Designing a minibinder against an Aureobasidium protein

A histidine, able both to pack against nonpolar groups and to form hydrogen bonds, sits where a helix meets an arginine-rich loop on the Cryptic loci regulator 2 N-terminal domain-containing protein from Aureobasidium. This protein is the target for a 65-residue minibinder. All structures and binding outcomes described here come from computational prediction, not measurement.

Target sequence: MAQPRLQLDLSRLTSDGTTLGPSRRIYYPLADSHMLKLLTMRFNESATSVLYWGIEMEFVGALPHGFSEWTHDTSGQGVTINEVFGSPRNIRYRSGSHFLGHVEEIMRANENTIRVQIQNYQPNNAQNNSQMHVQNTAINCGC

Starting binder: SISLPDLVRRYRRTLRDYRRARYELAHPDDDADRDSAAYTARYYRGELREFRRLIRRKRRERAAA

Here is the predicted structure of the unmutated complex.
């Protein structure tokens, strides 16, 4: 199954993250790759990816600046809660589904940067075998 | 292109996430959890509207073929 997706490094976008993490010592940081994978899955299932962006994406690199995911064990019996910190409104996001809306706000604030990347995206170049045709379904935003 | 069954499946998942956020909004653990649930419910309500638009459009296209 071919998976040529536009790779978007969220950490290169202008972000509203505060760099503030949890104040309690029961929290341990998670690698950004965990949330990036969840966000990628949910984004590509969203209506926004189809209607607004018109393209599937792979979120790579790191979370947007100032955001971080942490975990803590609430019972010591393997029951854990994961939370994303960094919201300027002090909202803690407990899943990729909860955080995705904020990530899309950040993406819309960076629309010009992302549109340039979409315009330069050529699925055949991801395989280094460019040919004469391009997938027309990548442009489905109504522009 | 996305098939109609796939759009319906994504819509149903989005509806589940919306309903879960609405439940959490009604029964929050604390104020931060309430704010997160409210934000999430607002986001998924918008997504549900867009999916309904997509599904209606897809059905019209199939009926016209």
């Amino acid at each position: 199954m071919a998976q040529p997706r536009l790779q978007l490094d969220l950490s290169r976008l202008t972000s509203d993250g505060t760099t503030l993490g949890p104040s309690r010592r029961i929290y341990y940081p998670l690698a950004d790759s965990h949330m990036l994978k969840l966000l990628t899955m949910r984004f590509n299932e969203s209506a926004t990816s189809v209607l607004y962006w018109g393209i599937e994406m792979e979120f790579v690199g790191a979370l947007p600046h100032g955001f971080s995911e942490w975990t803590h064990d609430t019972s010591g019996q393997g029951v854990t809660i994961n939370e994303v910190f960094g919201s300027p409104r002090n909202i803690r996001y407990r899943s990729g589904s909860h955080f995705l809306g904020h990530v899309e706000e950040i993406m819309r604030a960076n629309e010009n940067t992302i549109r340039v990347q979409i315009q330069n995206y050529q699925p055949n170049n991801a395989q280094n075998n460019s040919q004469m045709h391009v997938q027309n379904t990548a442009i489905n935003c109504g522009c | 292109s996305i098939s109609l069954p796939d759009l319906v499946r994504r819509y149903r998942r989005t509806l589940r996430d919306y309903r879960r956020a609405r439940y959490e909004l009604a029964h929050p653990d604390d104020d931060a959890d309430r704010d997160s649930a409210a934000y999430t419910a607002r986001y998924y309500r918008g997504e549900l509207r867009e999916f309904r638009r997509l599904i209606r459009r897809k059905r019209r296209e199939r009926a016209a073929a």

The histidine is target H98, and the loop spans R89 to R94. The binder's second helix runs from this loop across target S97 to E105 and S46 to L51, while its first helix faces target R42, N44 and E45. Every mutation is made in the binder, and each round is compared with the template, the best design so far.

Round 1. Binder E47 packs against target S46 and A47 and hydrogen-bonds to the A47 and T48 backbone and the T48 side chain, but lies near the like-charged E104. What does E47W do?

Result: The design ranks far lower, and the binder cannot be placed reliably. Tryptophan removes the like charge, but its bulk and the loss of the carboxylate's hydrogen bonds probably cost much more.

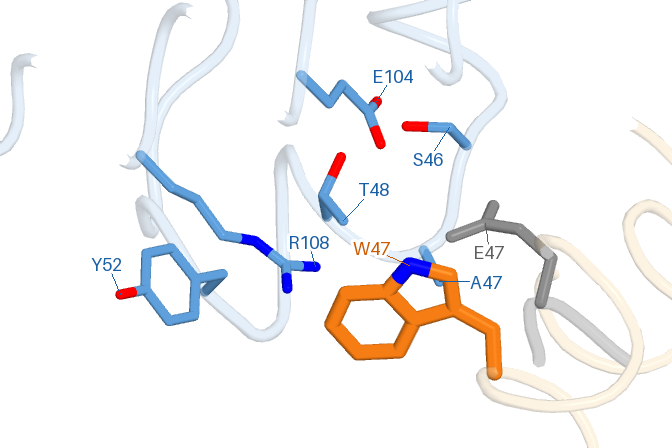
E47W beside target S46, A47, T48 and E104, with the old side chain gray, the new one orange and target residues blue. Only one of the repeated predictions is pictured each time, with dashes for its possible hydrogen bonds; the text goes by what most predictions agree on, which may be fewer bonds.

Round 2. Binder R10 hydrogen-bonds to the backbone of target N44 and rests against E45. How does R10F fare?

Result: It is predicted to be very harmful, leaving the binding position uncertain. A phenyl ring cannot donate that hydrogen bond and likely suits this polar patch poorly.

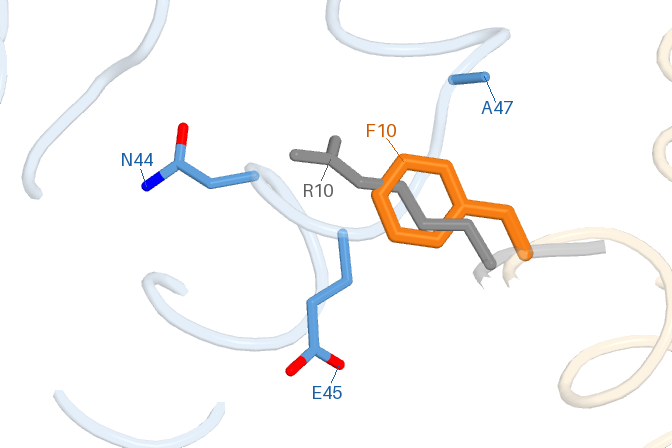
R10F near target N44, E45 and A47.

Round 3. Binder Y39 lies against target I91, Y93, G101 and H102, hydrogen-bonding to the G101 and H102 backbone and to E105. Binder F51 covers target S46 and A47. What follows from Y39H+F51V?

Result: The pair is far inferior by the score, with no dependable model of the complex. Both side chains shrink and may leave gaps, but their effects cannot be separated.

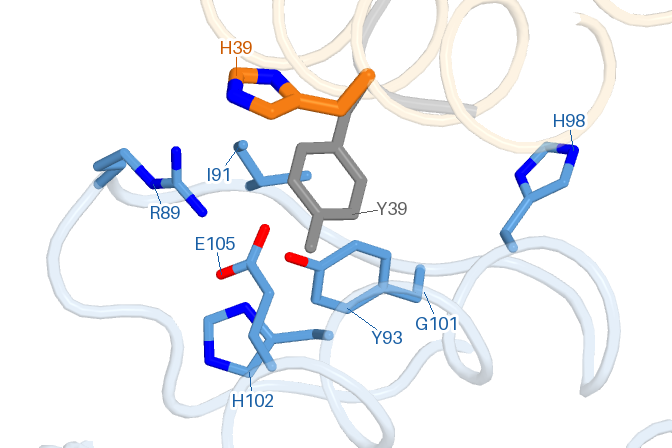
Y39H, laid onto the earlier design's pose, among target I91, Y93, G101, H102 and E105.

Round 4. Binder D17 forms a salt bridge with target R42, and binder L54 contacts target V50 and L51. What is the effect of D17A+L54Q?

Result: This variant ranks much lower and has no clear docking position. Losing the charge pair, putting an amide on a nonpolar patch, or both could be responsible.

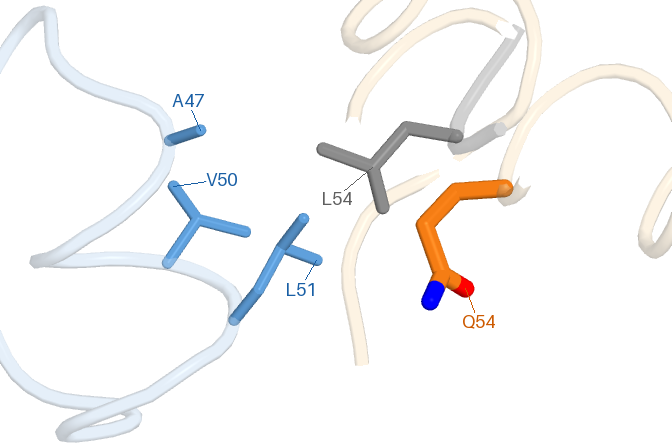
L54Q facing target A47, V50 and L51.

Round 5. Binder D35 only grazes target I91, while binder T40 leans on target H98. How does D35R+T40V compare?

Result: It ranks higher and becomes the template. Binder R35 hydrogen-bonds to the backbone of target N90. Binder V40 keeps the packing against target H98, although binder S36 loses its hydrogen bond to that histidine. The gain may come from arginine's reach or valine's more nonpolar surface.

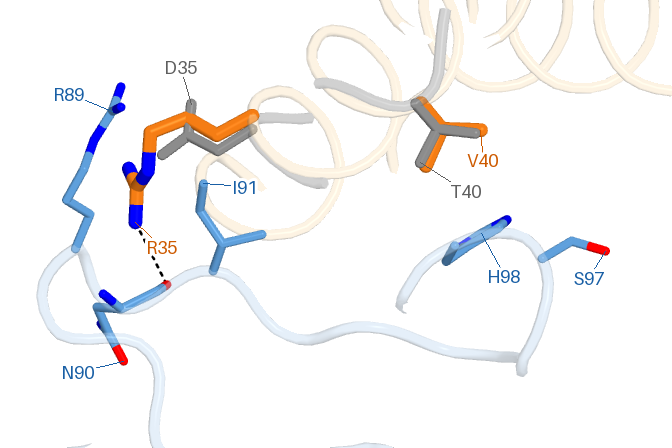
D35R+T40V with target N90, I91 and H98.

Round 6. Binder R35 now bonds to the backbone of target N90, and binder F51 still covers target S46 and A47. What happens with R35Q+F51I?

Result: The ranking is far lower, and the predicted arrangement is unreliable. Glutamine may fall short of the loop, or branched isoleucine may fit poorly where a flat ring lay.

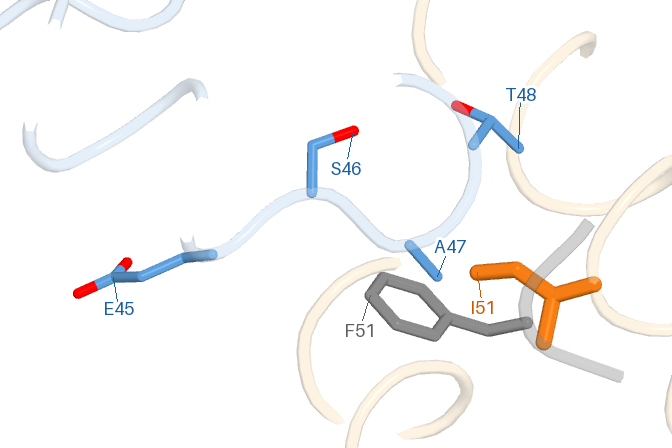
F51I next to target S46, A47 and T48.

Round 7. Binder R13 makes a salt bridge with target E45 close to the like-charged R42, and binder F51 sits over target S46 and A47. Where does R13K+F51L rank?

Result: Far lower, with no trustworthy placement. Charge and nonpolar character are both preserved, which suggests that shape or hydrogen-bond geometry matters at one or both positions.

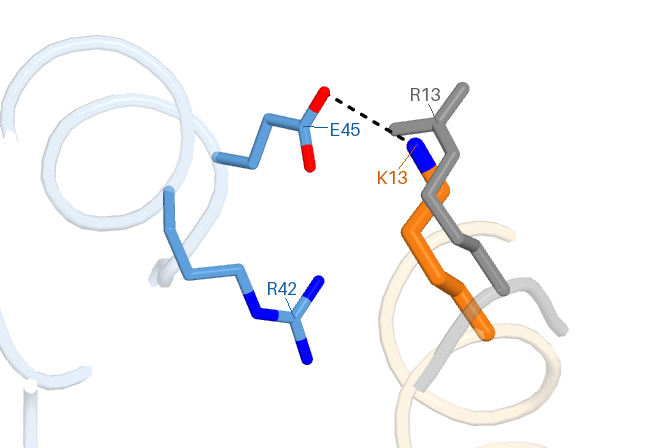
R13K with target R42 and E45.

Round 8. Binder Y44 hydrogen-bonds to target R42 and S97 and packs against the latter. Binder E47 holds its bonds to target A47 and T48. What comes of Y44Q+E47Y?

Result: The combination is predicted to be very harmful, and the complex is left in doubt. Another aromatic residue at binder position 47 echoes round 1, though losing the Y44 ring may also count.

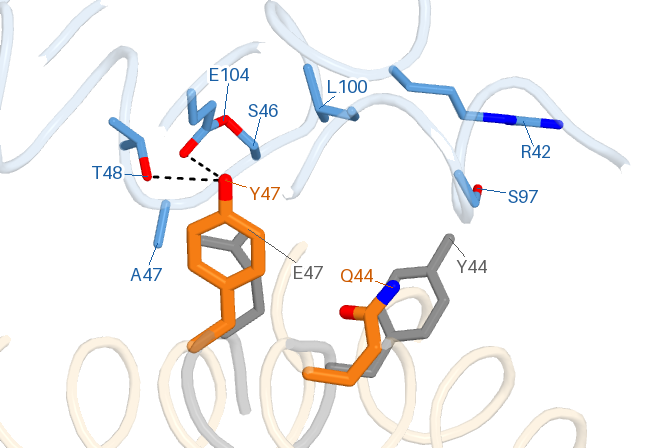
Y44Q+E47Y near target R42, A47, T48 and S97.

Round 9. Binder Y43 rests on target L100, G101 and E104 and hydrogen-bonds to E104, while binder E47 engages target S46 to T48. What does Y43R+E47Y bring?

Result: The design is much inferior by the score and lacks a convincing fit. Arginine could in principle pair with target E104, but any benefit seems outweighed by replacing the ring, the carboxylate or both.

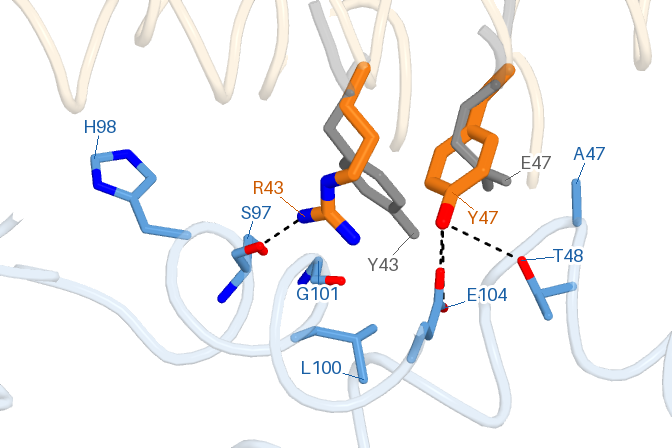
Y43R+E47Y beside target A47, T48, L100, G101 and E104.

Round 10. Binder R13 pairs with target E45, and binder Y43 lies over target L100, G101 and E104. How does R13K+Y43R perform?

Result: It ranks far below the template, with the binder's position unresolved. Binder E47 is intact here, so the two mutations suffice to do harm, though neither is tested alone.

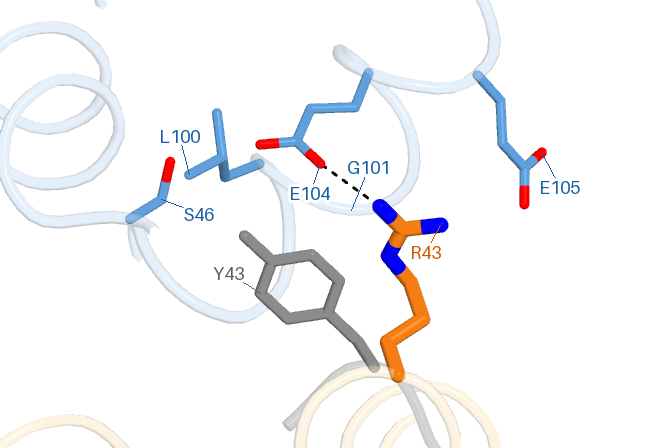
Y43R over target L100, G101 and E104.

Round 11. Binder I2, in a loop, contacts target V50, and binder F51 meets target S46 and A47. What does I2L+F51Y change?

Result: These modest mutations are predicted to be very harmful together, and no reliable complex emerges. The contacts offer no clear explanation. Each F51 replacement has fared badly, but always alongside another mutation.

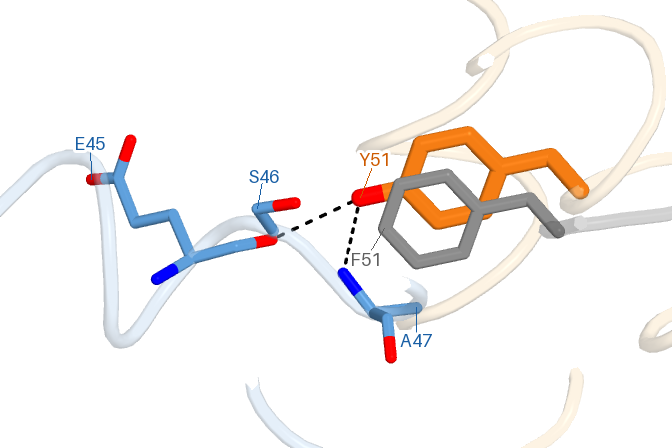
F51Y alongside target E45, S46 and A47.

Round 12. Binder A32, early in the second helix, just brushes target N90 and R92. What is predicted for A32S?

Result: It is predicted to be harmless, ranking about level, and is not kept. Serine hydrogen-bonds to the backbone of target R92, and binder R35 gains packing against target I91. The new bond may simply replace one with water.

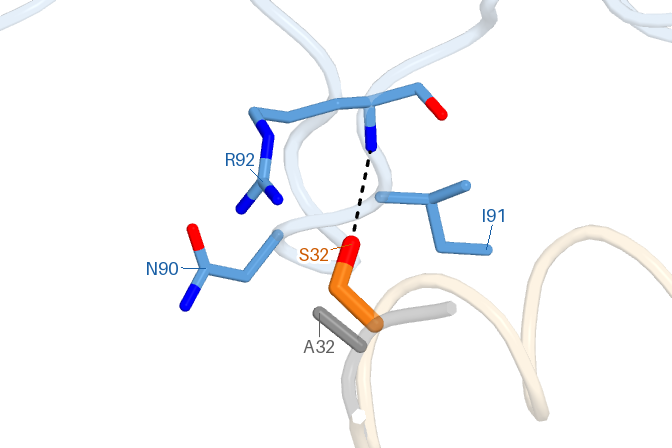
A32S by target N90, I91 and R92.

Round 13. Binder R10 contacts target N44 and E45, and D30, in the loop between the binder's helices, forms a salt bridge with target R92. How does R10Q+D30Y turn out?

Result: By the score it is far inferior, and its docking is uncertain. Both charges disappear. Round 2 makes the loss of binder R10 a plausible cause, without clearing D30Y.

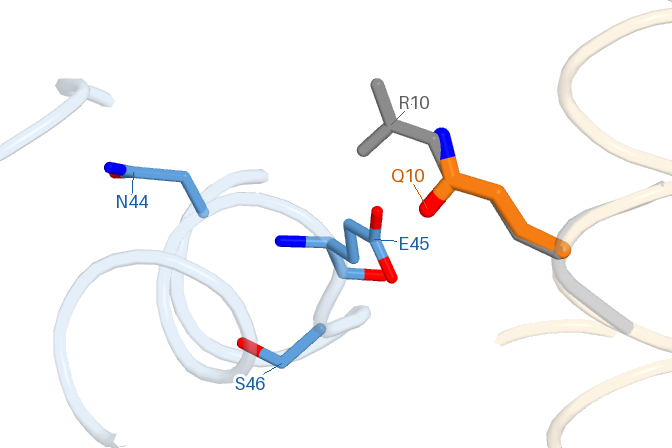
R10Q, laid onto the earlier design's pose, near target N44, E45 and S46.

Round 14. Binder A32 still makes only glancing contact with target N90 and R92. What about A32W?

Result: The ranking is essentially unchanged, and the template stays. Tryptophan spreads over target N90, I91 and R92. With both serine and tryptophan tolerated, this position probably lies on an open rim where extra contact adds little.

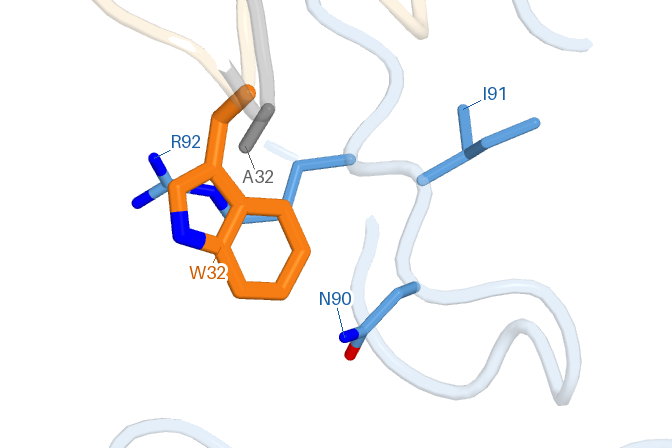
A32W with target N90, I91 and R92.

Round 15. Binder Y43 packs against target L100, G101 and E104, with a hydrogen bond to E104. Binder L54 touches target V50 and L51. What does Y43F+L54I do?

Result: The pair is superior by the score and is carried forward. Phenylalanine keeps the packing without the hydrogen bond, and isoleucine retains only target L51. Elsewhere, binder R10 gains a salt bridge to target E56, while target R42 gains a hydrogen bond from binder T14 and packing from binder Y44. The hydroxyl appears dispensable, and a small resettling of the helices may explain the gain, but neither mutation can be credited alone.

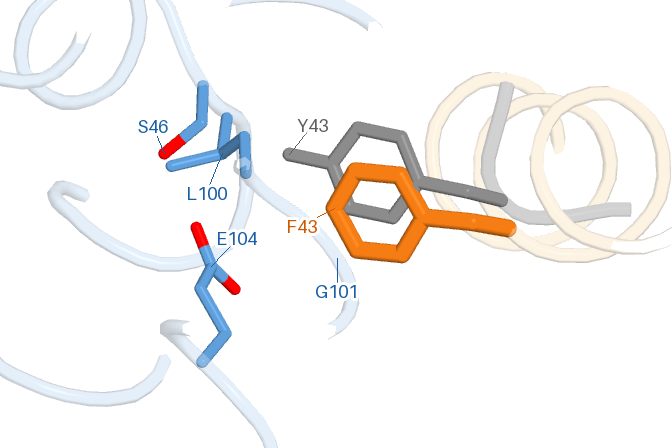
Y43F facing target L100, G101 and E104.

Round 16. Binder S36 hydrogen-bonds to the backbone of target R92. How does S36M fare?

Result: It ranks higher and becomes the template. Methionine gives up that bond and nestles against target I91, Y93 and H98. Target R94 gains a salt bridge with binder E24 and loses one with binder D29, while binder R35 reaches the backbone of target R89. The flexible, nonpolar side chain probably fills space that serine left empty.

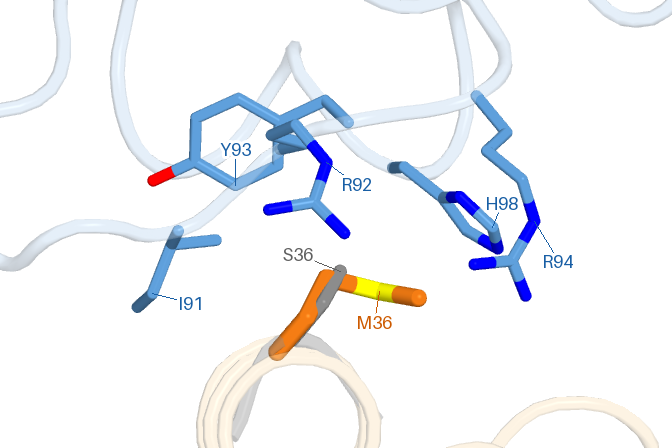
S36M among target I91, R92, Y93 and H98.

The best design overall carries D35R+S36M+T40V+Y43F+L54I. It ranks far higher than the starting binder, and its interface is predicted with confidence.

Final binder: SISLPDLVRRYRRTLRDYRRARYELAHPDDDADRRMAAYVARFYRGELREFRRIIRRKRRERAAA

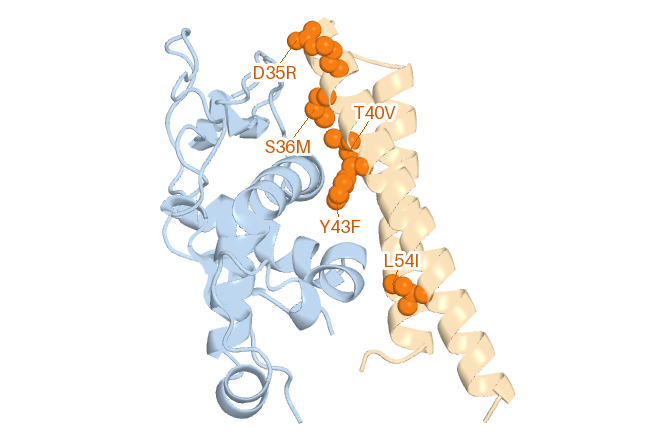
The final complex, with the target pale blue, the binder pale orange and the side chains that differ from the start as orange spheres.

For this target, the predictions favor a binder helix with a nonpolar and aromatic central face. Binder M36 and V40 meet target H98, binder Y39 packs near target Y93 and H102 while bonding to E105, and binder F43 and Y44 lay their rings on target G101 and S97 respectively. Farther along, binder F51 covers target S46 and A47, and binder I54 meets target L51. Of the retained mutations, only S36M is shown to be predicted helpful on its own.

Around that face, the predictions favor specific polar partners. The clearest are binder E47, bonding to target A47 and T48, and binder R10, reaching target N44 and E56. With less direct support, they favor arginine at binder positions 13 and 35, and acidic side chains opposite target R42, R92 and R94. They disfavor aromatic replacements at binder positions 10 and 47 and, on evidence from paired mutations only, replacing binder Y39, Y44 or F51 or putting arginine at position 43. Added contact at binder position 32 brings no predicted benefit.